Reshaping an antibody against an ester cyclase

A phenylalanine, set beside a glutamate at the end of a strand, is the most distinctive residue of this site on the ester cyclase from Neoroseomonas eburnea. The binder is an antibody Fv.

Target: MARIRAAFPDWREEIEEVVFEADRIVVRYVSTGTQDGPFLDRPPSGAKVRVDGISIFRIADGRIAEQWCLIDDLAFFQQIRQGAG

Starting design: VH: DVQLQESGPSLVKPSQTLSLTCSVTGDSIERGIWSWIRKFPGNRLEYMGFVILDNKVYYNPSLKSRISITRDTSKNQYYLDLNSVTTEDTATYYCANEYLEYWGQGTLVTVSA VL: DIVLTQSPATLSVTPGNSVSLSCRASQSVSNYLHWYQQKSHESPRLLIKYASTLESGIPSRFSGSGSGTDFTLSINSVETEDFGMYFCQQTNGSNMTFGGGTKLEIK

Backbone model:
């Protein structure tokens, strides 16, 4: 996470859908950013990325006790490789 | 033991940005789910959005173009910015945790010329 | 959005009597329906979660029932401290919504 924000200072993650189910919160979100720093041995490219993700949070005592997530890494790396888009 | 307190201006002019701070004591905000809710004149409640771990934000679709919720874990605070306000944004604003067990006292914000 | 309709809008009761407050959802919310009390000049307080589970510290004269689209908050033997607003909230959809509230007032 800190490494992504160093390379993508405008990195933001916005929830598009949320589902509450018992002690679970399921979020589908979109991460966006512009590559303004080096990342994965690539120089800053100005590439704009849009990456989908899903996280499942288990809540206990008003806090996140567990998290599972899946991120579309293939789309992310393809957008970086293609450079400025 | 957990306490939330809203702070910010009580009067904002139309077209300006309404900015509020929620200060949390008694627990860390790092792993919590931190919400903003508002109550309009006439007692209608509206869920505005929340921020969660890794700064993922949920916004009520009706506010999505105007709202920003952020947090600063080093200050144990989270924030509401609502852009381009109108008189229809006059409400009492509450911060709360996600299960709404703990609420701040609320702060009335009036939008008036 | 899932619309929650609370009825009646105002309910007048003499302390000691029992009342029931209704919340109706525009589509099924399963049991993901919660009840809050808000007294004058106070913040809302969670009473009932998941339709029927009493929140810790809430008096046993409060109870909740229902599922799907029809929900009821019951107060057995209303006390003077119970007067105020009552709101339902659903968390089964992609957008969390509140009902319009029921004002419980002294008759």
């Amino acid at each position: 996470m800190a490494r992504i924000r160093a390379a993508f200072p405008d990195w933001r993650e916005e929830i598009e859908e949320v589902v509450f189910e018992a002690d679970r919160i399921v979020v589908r979100y979109v991460s966006t950013g512009t590559q303004d720093g080096p990342f994965l041995d690539r120089p800053p490219s100005g590439a704009k990325v849009r990456v989908d993700g899903i996280s499942i949070f288990r809540i206990a005592d008003g806090r996140i006790a567990e998290q599972w997530c899946l991120i579309d890494d293939l789309a992310f790396f393809q957008q970086i490789r293609q450079g400025a888009g | 033991d957990v306490q939330l307190q809203e702070s910010g201006p009580s009067l904002v002019k139309p077209s300006q940005t309404l900015s509020l701070t929620c200060s949390v004591t008694g627990d860390s905000i790092e792993r919590g789910i931190w919400s903003w809710i508002r109550k309009f004149p006439g007692n209608r409640l509206e869920y505005m959005g929340f921020v969660i771990l890794d700064n993922k934000v949920y916004y009520n679709p009706s506010l999505k173009s105007r709202i920003s919720i952020t947090r600063d874990t080093s200050k144990n605070q989270y924030y509401l910015d609502l852009n381009s306000v109108t008189t229809e944004d006059t409400a009492t604003y509450y911060c709360a945790n996600e299960y709404l067990e703990y609420w701040g006292q609320g702060t009335l914000v009036t939008v008036s010329a | 959005d899932i619309v929650l309709t609370q009825s009646p809008a105002t309910l007048s009761v003499t302390p000691g009597n029992s009342v029931s407050l209704s919340c109706r959802a525009s589509q099924s919310v399963s049991n993901y329906l919660h009840w809050y009390q808000q007294k004058s000049h106070e913040s809302p307080r969670l009473l009932i979660k998941y339709a029927s589970t009493l929140e810790s510290g809430i008096p046993s004269r409060f109870s909740g029932s229902g599922s799907g689209t029809d929900f009821t908050l019951s107060i057995n033997s209303v006390e003077t401290e119970d007067f105020g607003m009552y709101f339902c909230q659903q968390t089964n959809g992609s957008n969390m919504t509140f009902g319009g509230g029921t004002k419980l007032e002294i008759k």

Every structure and outcome here reflects how a predictive model sees the interface, with nothing measured in a laboratory. Antibody residues are marked heavy or light and numbered sequentially along each chain; unmarked residues belong to the target. Each round alters the running best, initially the starting design.

1. What follows from tyrosine in place of heavy Ile33 (CDR-H1), glutamate for heavy Asp54 and valine for heavy Lys56 (CDR-H2), and methionine for light Tyr50 (CDR-L2)? Prediction: the calculation strongly disfavors them. The originals provide, respectively, packing on Ile25 and Ile59, a hydrogen bond to Arg5, a salt bridge to Glu13 and a bond to Ala22's backbone. The variant has no reliable pose, so blame cannot be assigned.

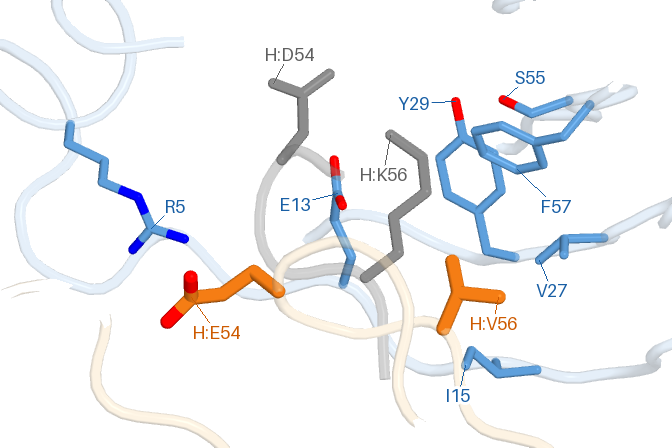
Valine for heavy Lys56 and glutamate for heavy Asp54 near Arg5, Glu13 and Ile15, with old side chains gray, new ones orange and target residues blue. These views use one predicted model apiece and draw its polar contacts as dashes; the text goes by what most predictions agree on, which may be fewer bonds.

2. How does tryptophan fare in place of heavy Tyr59, in CDR-H2? Prediction: it greatly destabilizes the complex. Tyrosine rests against Glu14, whereas the variant cannot be placed with confidence. The larger ring may not fit there.

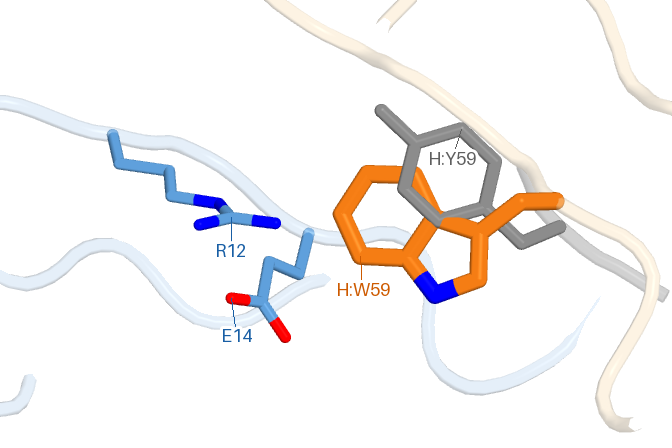
Tryptophan for heavy Tyr59, with Arg12 and Glu14.

3. What about arginine in place of heavy Ile52, in the same loop? Prediction: the modelled interaction gets much weaker. Isoleucine lies on Phe57 and Ile64. No dependable pose emerges with arginine, plausibly because this nonpolar patch cannot compensate a buried charge.

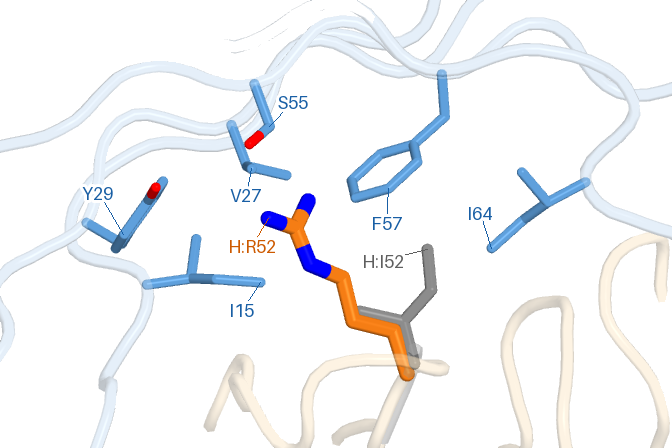
Arginine for heavy Ile52, overlaid on the earlier pose, near Phe57 and Ile64.

4. What does isoleucine do in place of heavy Tyr58, also in CDR-H2? Prediction: it is very harmful. Tyrosine covers Ile15 and Val18, and the variant's placement is uncertain. Being hydrophobic is apparently insufficient; the ring's reach may matter.

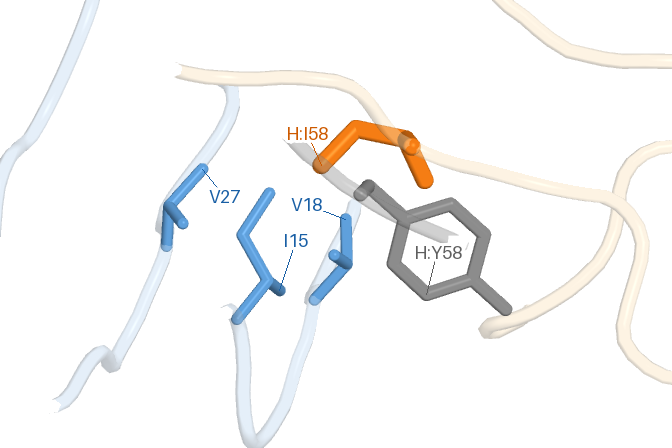
Isoleucine for heavy Tyr58, with Ile15 and Val18.

5. What comes of arginine in place of heavy Asn55 (CDR-H2) and lysine in place of light Tyr32 (CDR-L1)? Prediction: the calculation strongly favors the pair, which becomes the running best. Lysine turns a hydrogen bond with Glu21 into a salt bridge and also bonds to Phe20's backbone. Arginine lies against Arg5 despite their like charges, where asparagine only grazed it. Light Ser94 gains a bond to Val18's backbone. Charge pairing at Glu21 is a plausible contributor, though neither substitution is tested alone.

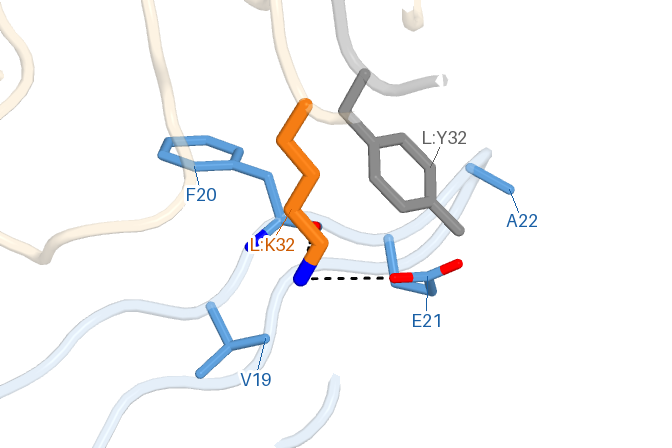
Lysine for light Tyr32, with Phe20, Glu21 and Ala22.

6. What is the effect of leucine in place of heavy Lys56, in CDR-H2? Prediction: it stabilizes the complex and is carried forward. The salt bridge to Glu13 goes, but leucine keeps the packing on Glu13 and Tyr29 and adds Ile15 and Phe57. Fitting this largely nonpolar patch seems worth more than the ion pair.

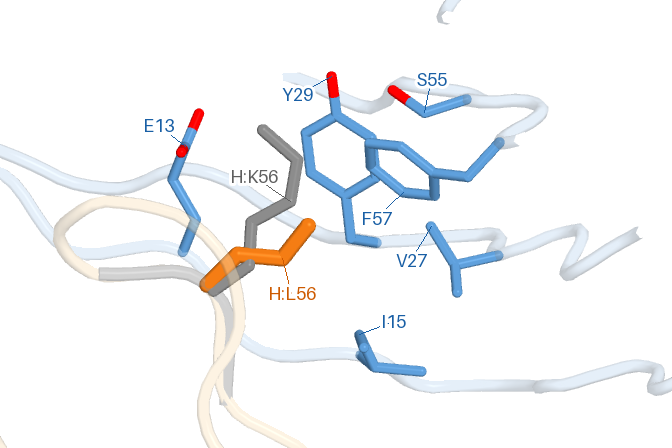
Leucine for heavy Lys56, among Glu13, Ile15, Tyr29 and Phe57.

7. What happens with leucine in place of heavy Glu98 and methionine for heavy Tyr99 (CDR-H3), plus glycine for light Asn92 and tyrosine for light Gly93 (CDR-L3)? Prediction: the modelled interaction gets stronger, and this becomes the running best. Glutamate scarcely reached Phe20; leucine meets both it and Ile25. Methionine settles on Phe20, whereas tyrosine leaned on Ile59. Neither light position makes lasting contact, before or after. A greasier surround for Phe20 may explain the gain, but the four share the credit.

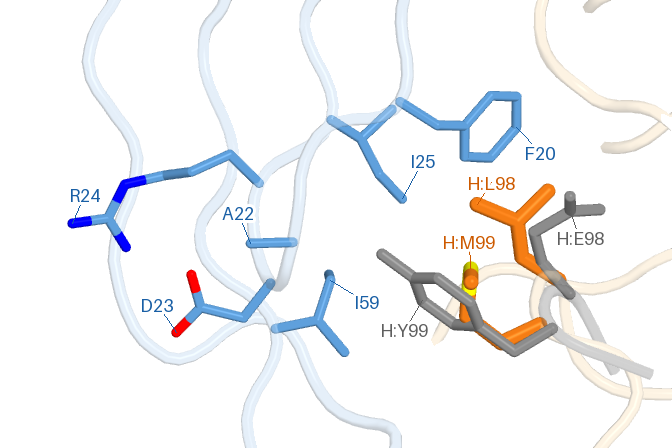
Leucine for heavy Glu98 and methionine for heavy Tyr99, near Phe20, Ile25 and Ile59.

8. How does CDR-H2 respond to glycine in place of heavy Leu53 and glutamate in place of heavy Asp54? Prediction: the pair is harmless but no improvement, and is set aside. Packing on Phe57 and Ile64 disappears, as does the salt bridge to Arg5. The contacts do not explain why this costs so little.

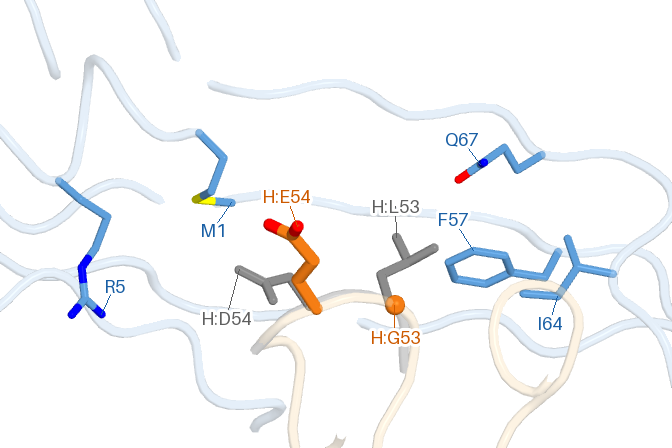
Glycine for heavy Leu53 and glutamate for heavy Asp54, near Arg5, Phe57 and Ile64.

9. What results from histidine in place of heavy Arg55 and phenylalanine in place of heavy Leu98? Prediction: they destabilize the complex. Histidine touches Met1 and bonds to Arg5, but lacks arginine's bond to Trp11's backbone. Phenylalanine retains leucine's partners, while heavy Met99 and light Lys32 stop packing on Phe20, perhaps crowded out.

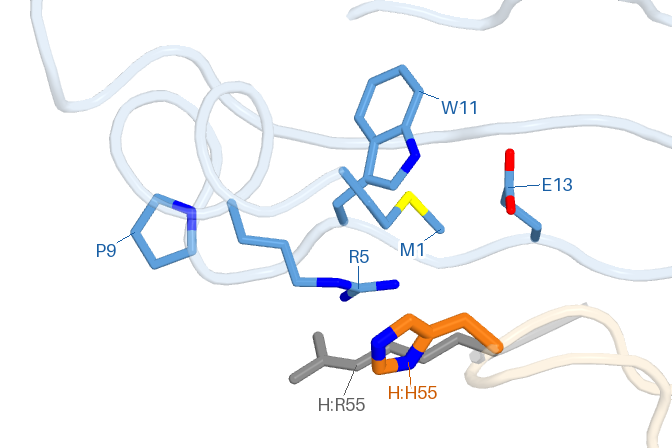
Histidine for heavy Arg55, with Met1, Arg5 and Trp11.

10. What of glutamate in place of heavy Asp54, with glycine for heavy Glu101 in CDR-H3? Prediction: the calculation is indifferent, so the running best stands. Either acid can pair with Arg5, and heavy position 101 has no steady target partner in either form.

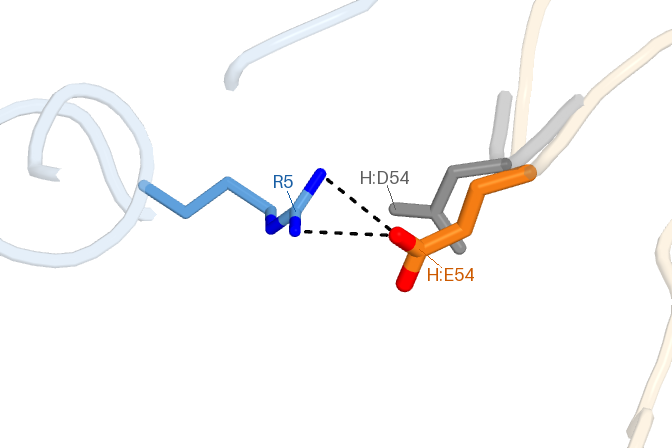
Glutamate for heavy Asp54, beside Arg5.

11. How do leucine in place of heavy Phe50 (CDR-H2), asparagine for heavy Leu53, tryptophan for heavy Leu56 and phenylalanine for light Tyr50 work together? Prediction: the modelled interaction gets far weaker. The first two loosen the hold on Ile15, Phe57 and Ile64. Tryptophan keeps leucine's partners except Glu13, while phenylalanine lacks the hydroxyl for Ala22's backbone. Heavy Val57 also loses its backbone bond to Glu13, suggesting disturbed strand pairing.

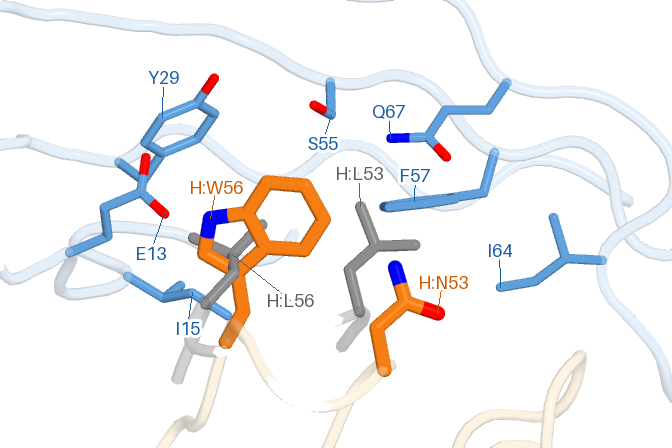
Tryptophan for heavy Leu56 and asparagine for heavy Leu53, near Ile15, Phe57 and Ile64.

12. What follows from leucine in place of heavy Arg55, histidine for heavy Tyr59, glycine for heavy Leu98 and tyrosine for light Lys32? Prediction: the set is very harmful. Histidine gains a hydrogen bond to Glu14, but the Trp11 bond, the Glu21 salt bridge and heavy Leu98's packing on Phe20 and Ile25 all go. Undoing several features of rounds 5 and 7 probably outweighs that gain.

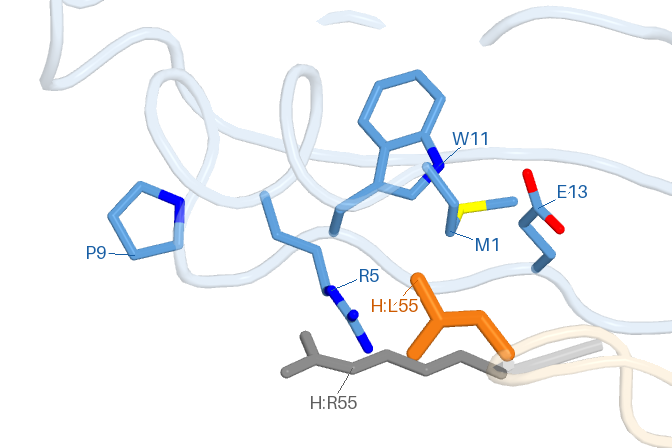
Leucine for heavy Arg55, with Met1, Arg5 and Glu13.

13. What happens with phenylalanine in place of heavy Ile33, tyrosine for both heavy Leu53 and heavy Val57, and tryptophan for light Tyr50? Prediction: the modelled interaction is about unchanged, and the set is not kept. Phenylalanine extends beyond Ile64 to Ile25, Phe57 and Ile59, and the tyrosines bond to Gln67 and Arg12. Tryptophan reaches Phe20 but gives up the Ala22 bond. Backbone pairing with Glu13 and Ile15 survives. Extra contact evidently need not bring extra benefit.

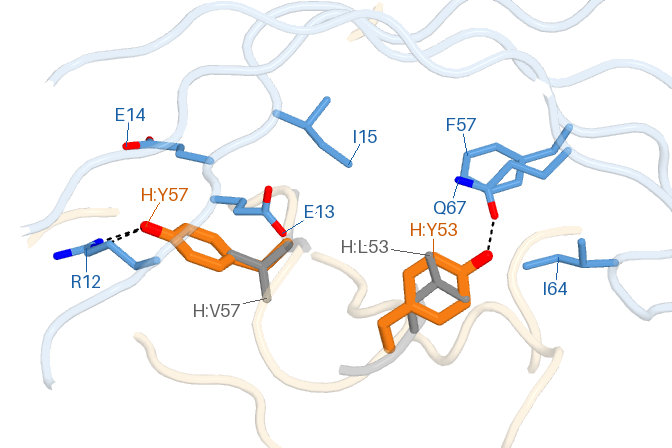
Tyrosines for heavy Val57 and heavy Leu53, near Arg12, Glu14, Phe57 and Gln67.

14. How do methionine in place of heavy Phe50 and aspartate in place of light Ser94 (CDR-L3) fare? Prediction: the calculation disfavors them. Methionine meets Val18, whereas the ring rested on Ile15. Aspartate preserves serine's bond to Val18's backbone but brings negative charge near Glu16 and Glu17. Either change could be responsible.

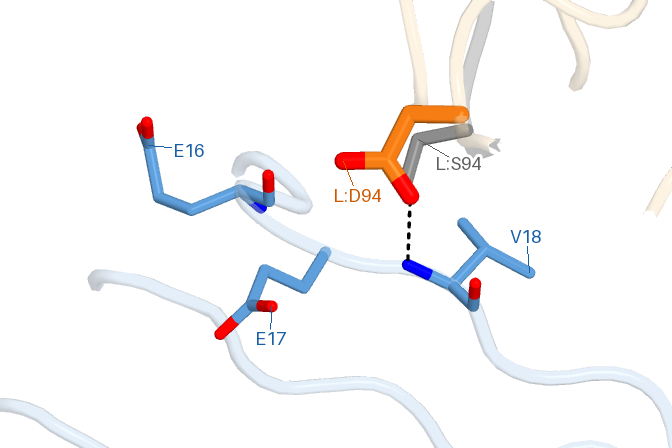
Aspartate for light Ser94, with Glu16, Glu17 and Val18.

15. What comes of valine in place of heavy Ile33, serine for light Lys32, phenylalanine for light Tyr50 and glutamate for light Ser94? Prediction: they severely destabilize the complex. Valine loses the packing on Ile64, and the light chain forfeits its Glu21 salt bridge and its bonds to the backbone of Val18, Phe20 and Ala22. That stretch is probably left poorly anchored.

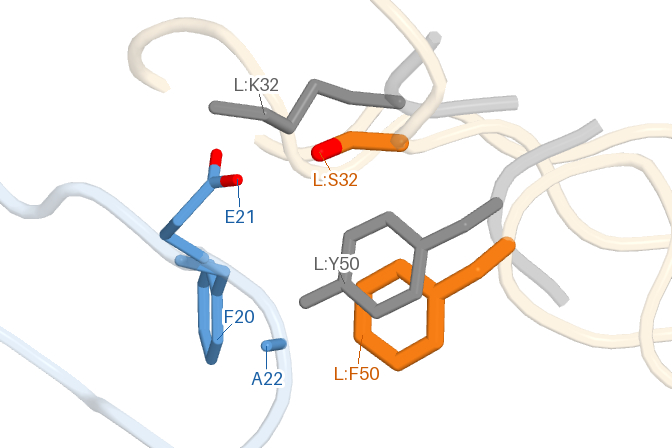
Phenylalanine for light Tyr50 and serine for light Lys32, with Phe20, Glu21 and Ala22.

16. What about aspartate in place of heavy Arg55 and methionine in place of light Ser94? Prediction: the calculation strongly disfavors the pair. Aspartate forms a salt bridge with Arg5, and methionine lies along Glu16 and Glu17, but the bonds to the backbone of Trp11 and Val18 vanish. Those may matter more than matching Arg5's charge.

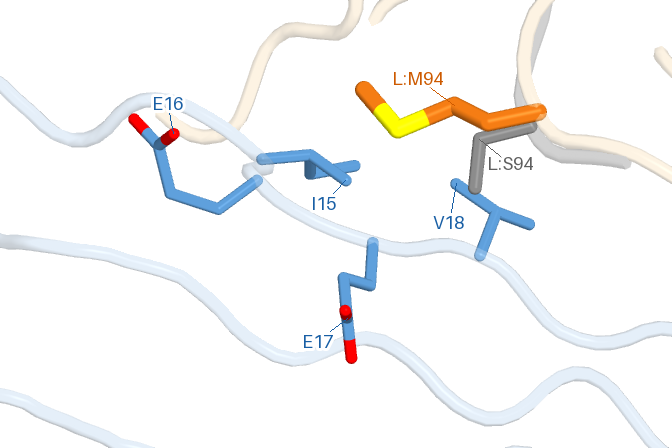
Methionine for light Ser94, along Glu16, Glu17 and Val18.

17. What does glycine in place of heavy Glu101 do alone? Prediction: it is harmless, with no gain to carry forward. Neither residue consistently engages the target, in keeping with round 10.

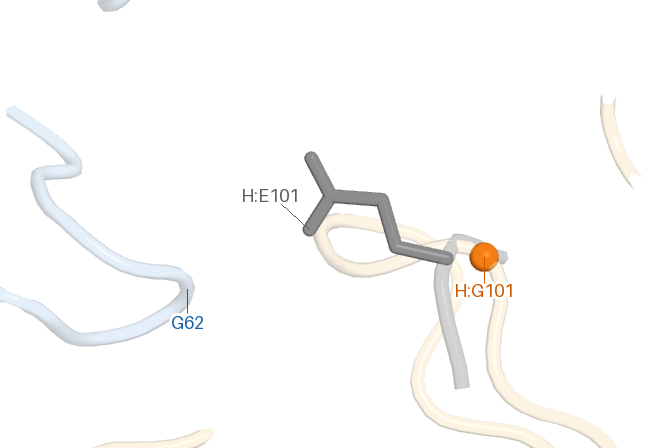
Glycine for heavy Glu101, with Gly62.

18. What if glycine in place of heavy Glu101 accompanies serine in place of light Thr91, in CDR-L3? Prediction: the effect is neutral, and the running best stays. Glycine again has no steady partner, and serine still meets Phe20, so threonine's methyl group seems dispensable.

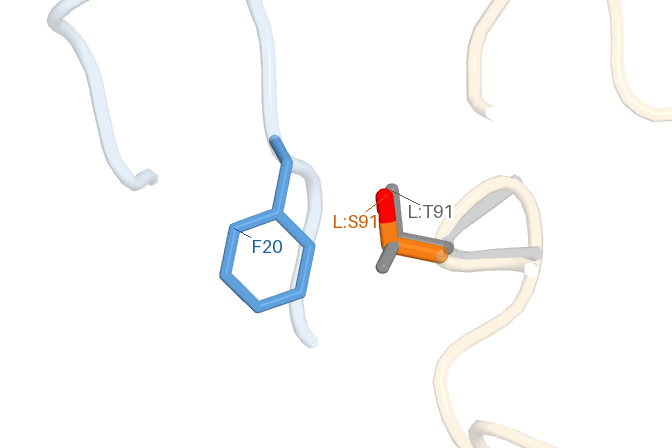
Serine for light Thr91, beside Phe20.

The best design overall is that of round 7, carrying the substitutions of rounds 5, 6 and 7. Its modelled interface is confident, and the calculation favors it far above the start.

Final design: VH: DVQLQESGPSLVKPSQTLSLTCSVTGDSIERGIWSWIRKFPGNRLEYMGFVILDRLVYYNPSLKSRISITRDTSKNQYYLDLNSVTTEDTATYYCANLMLEYWGQGTLVTVSA VL: DIVLTQSPATLSVTPGNSVSLSCRASQSVSNKLHWYQQKSHESPRLLIKYASTLESGIPSRFSGSGSGTDFTLSINSVETEDFGMYFCQQTGYSNMTFGGGTKLEIK

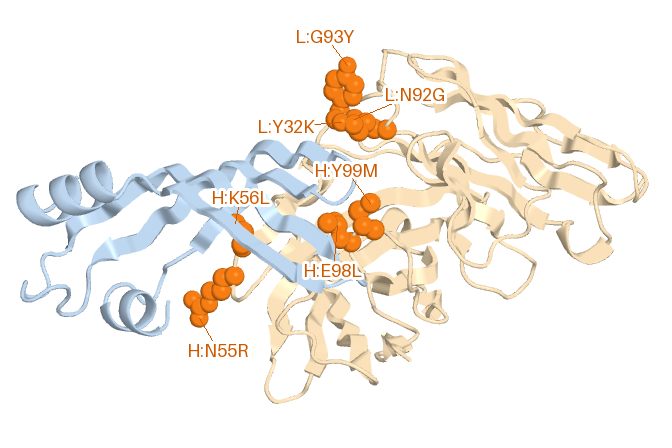
The final complex, target pale blue and binder pale orange, with side chains that differ from the start as orange spheres.

The predictions favor surrounding Phe20 with nonpolar side chains, as heavy Leu98, heavy Met99 and light Met96 do. Alongside, they favor light Lys32 for Glu21, and hydroxyls at light Tyr50 and light Ser94 for exposed backbone. Most of this evidence comes from combined substitutions.

In CDR-H2, they favor heavy Leu56 and heavy Ile52 on the patch around Ile15, Tyr29 and Phe57, with heavy Val57 pairing backbone to backbone with Glu13 and Ile15. The preferred design also has heavy Arg55 reaching Trp11 and aromatic rings at heavy Phe50, heavy Tyr58 and heavy Tyr59. Heavy positions 53, 54 and 101 appear more forgiving.

The clearest things to avoid, by these calculations, are arginine at heavy 52, isoleucine at heavy 58 and tryptophan at heavy 59. Combinations that strip the light chain of its polar anchors or replace heavy Arg55 are also disfavored.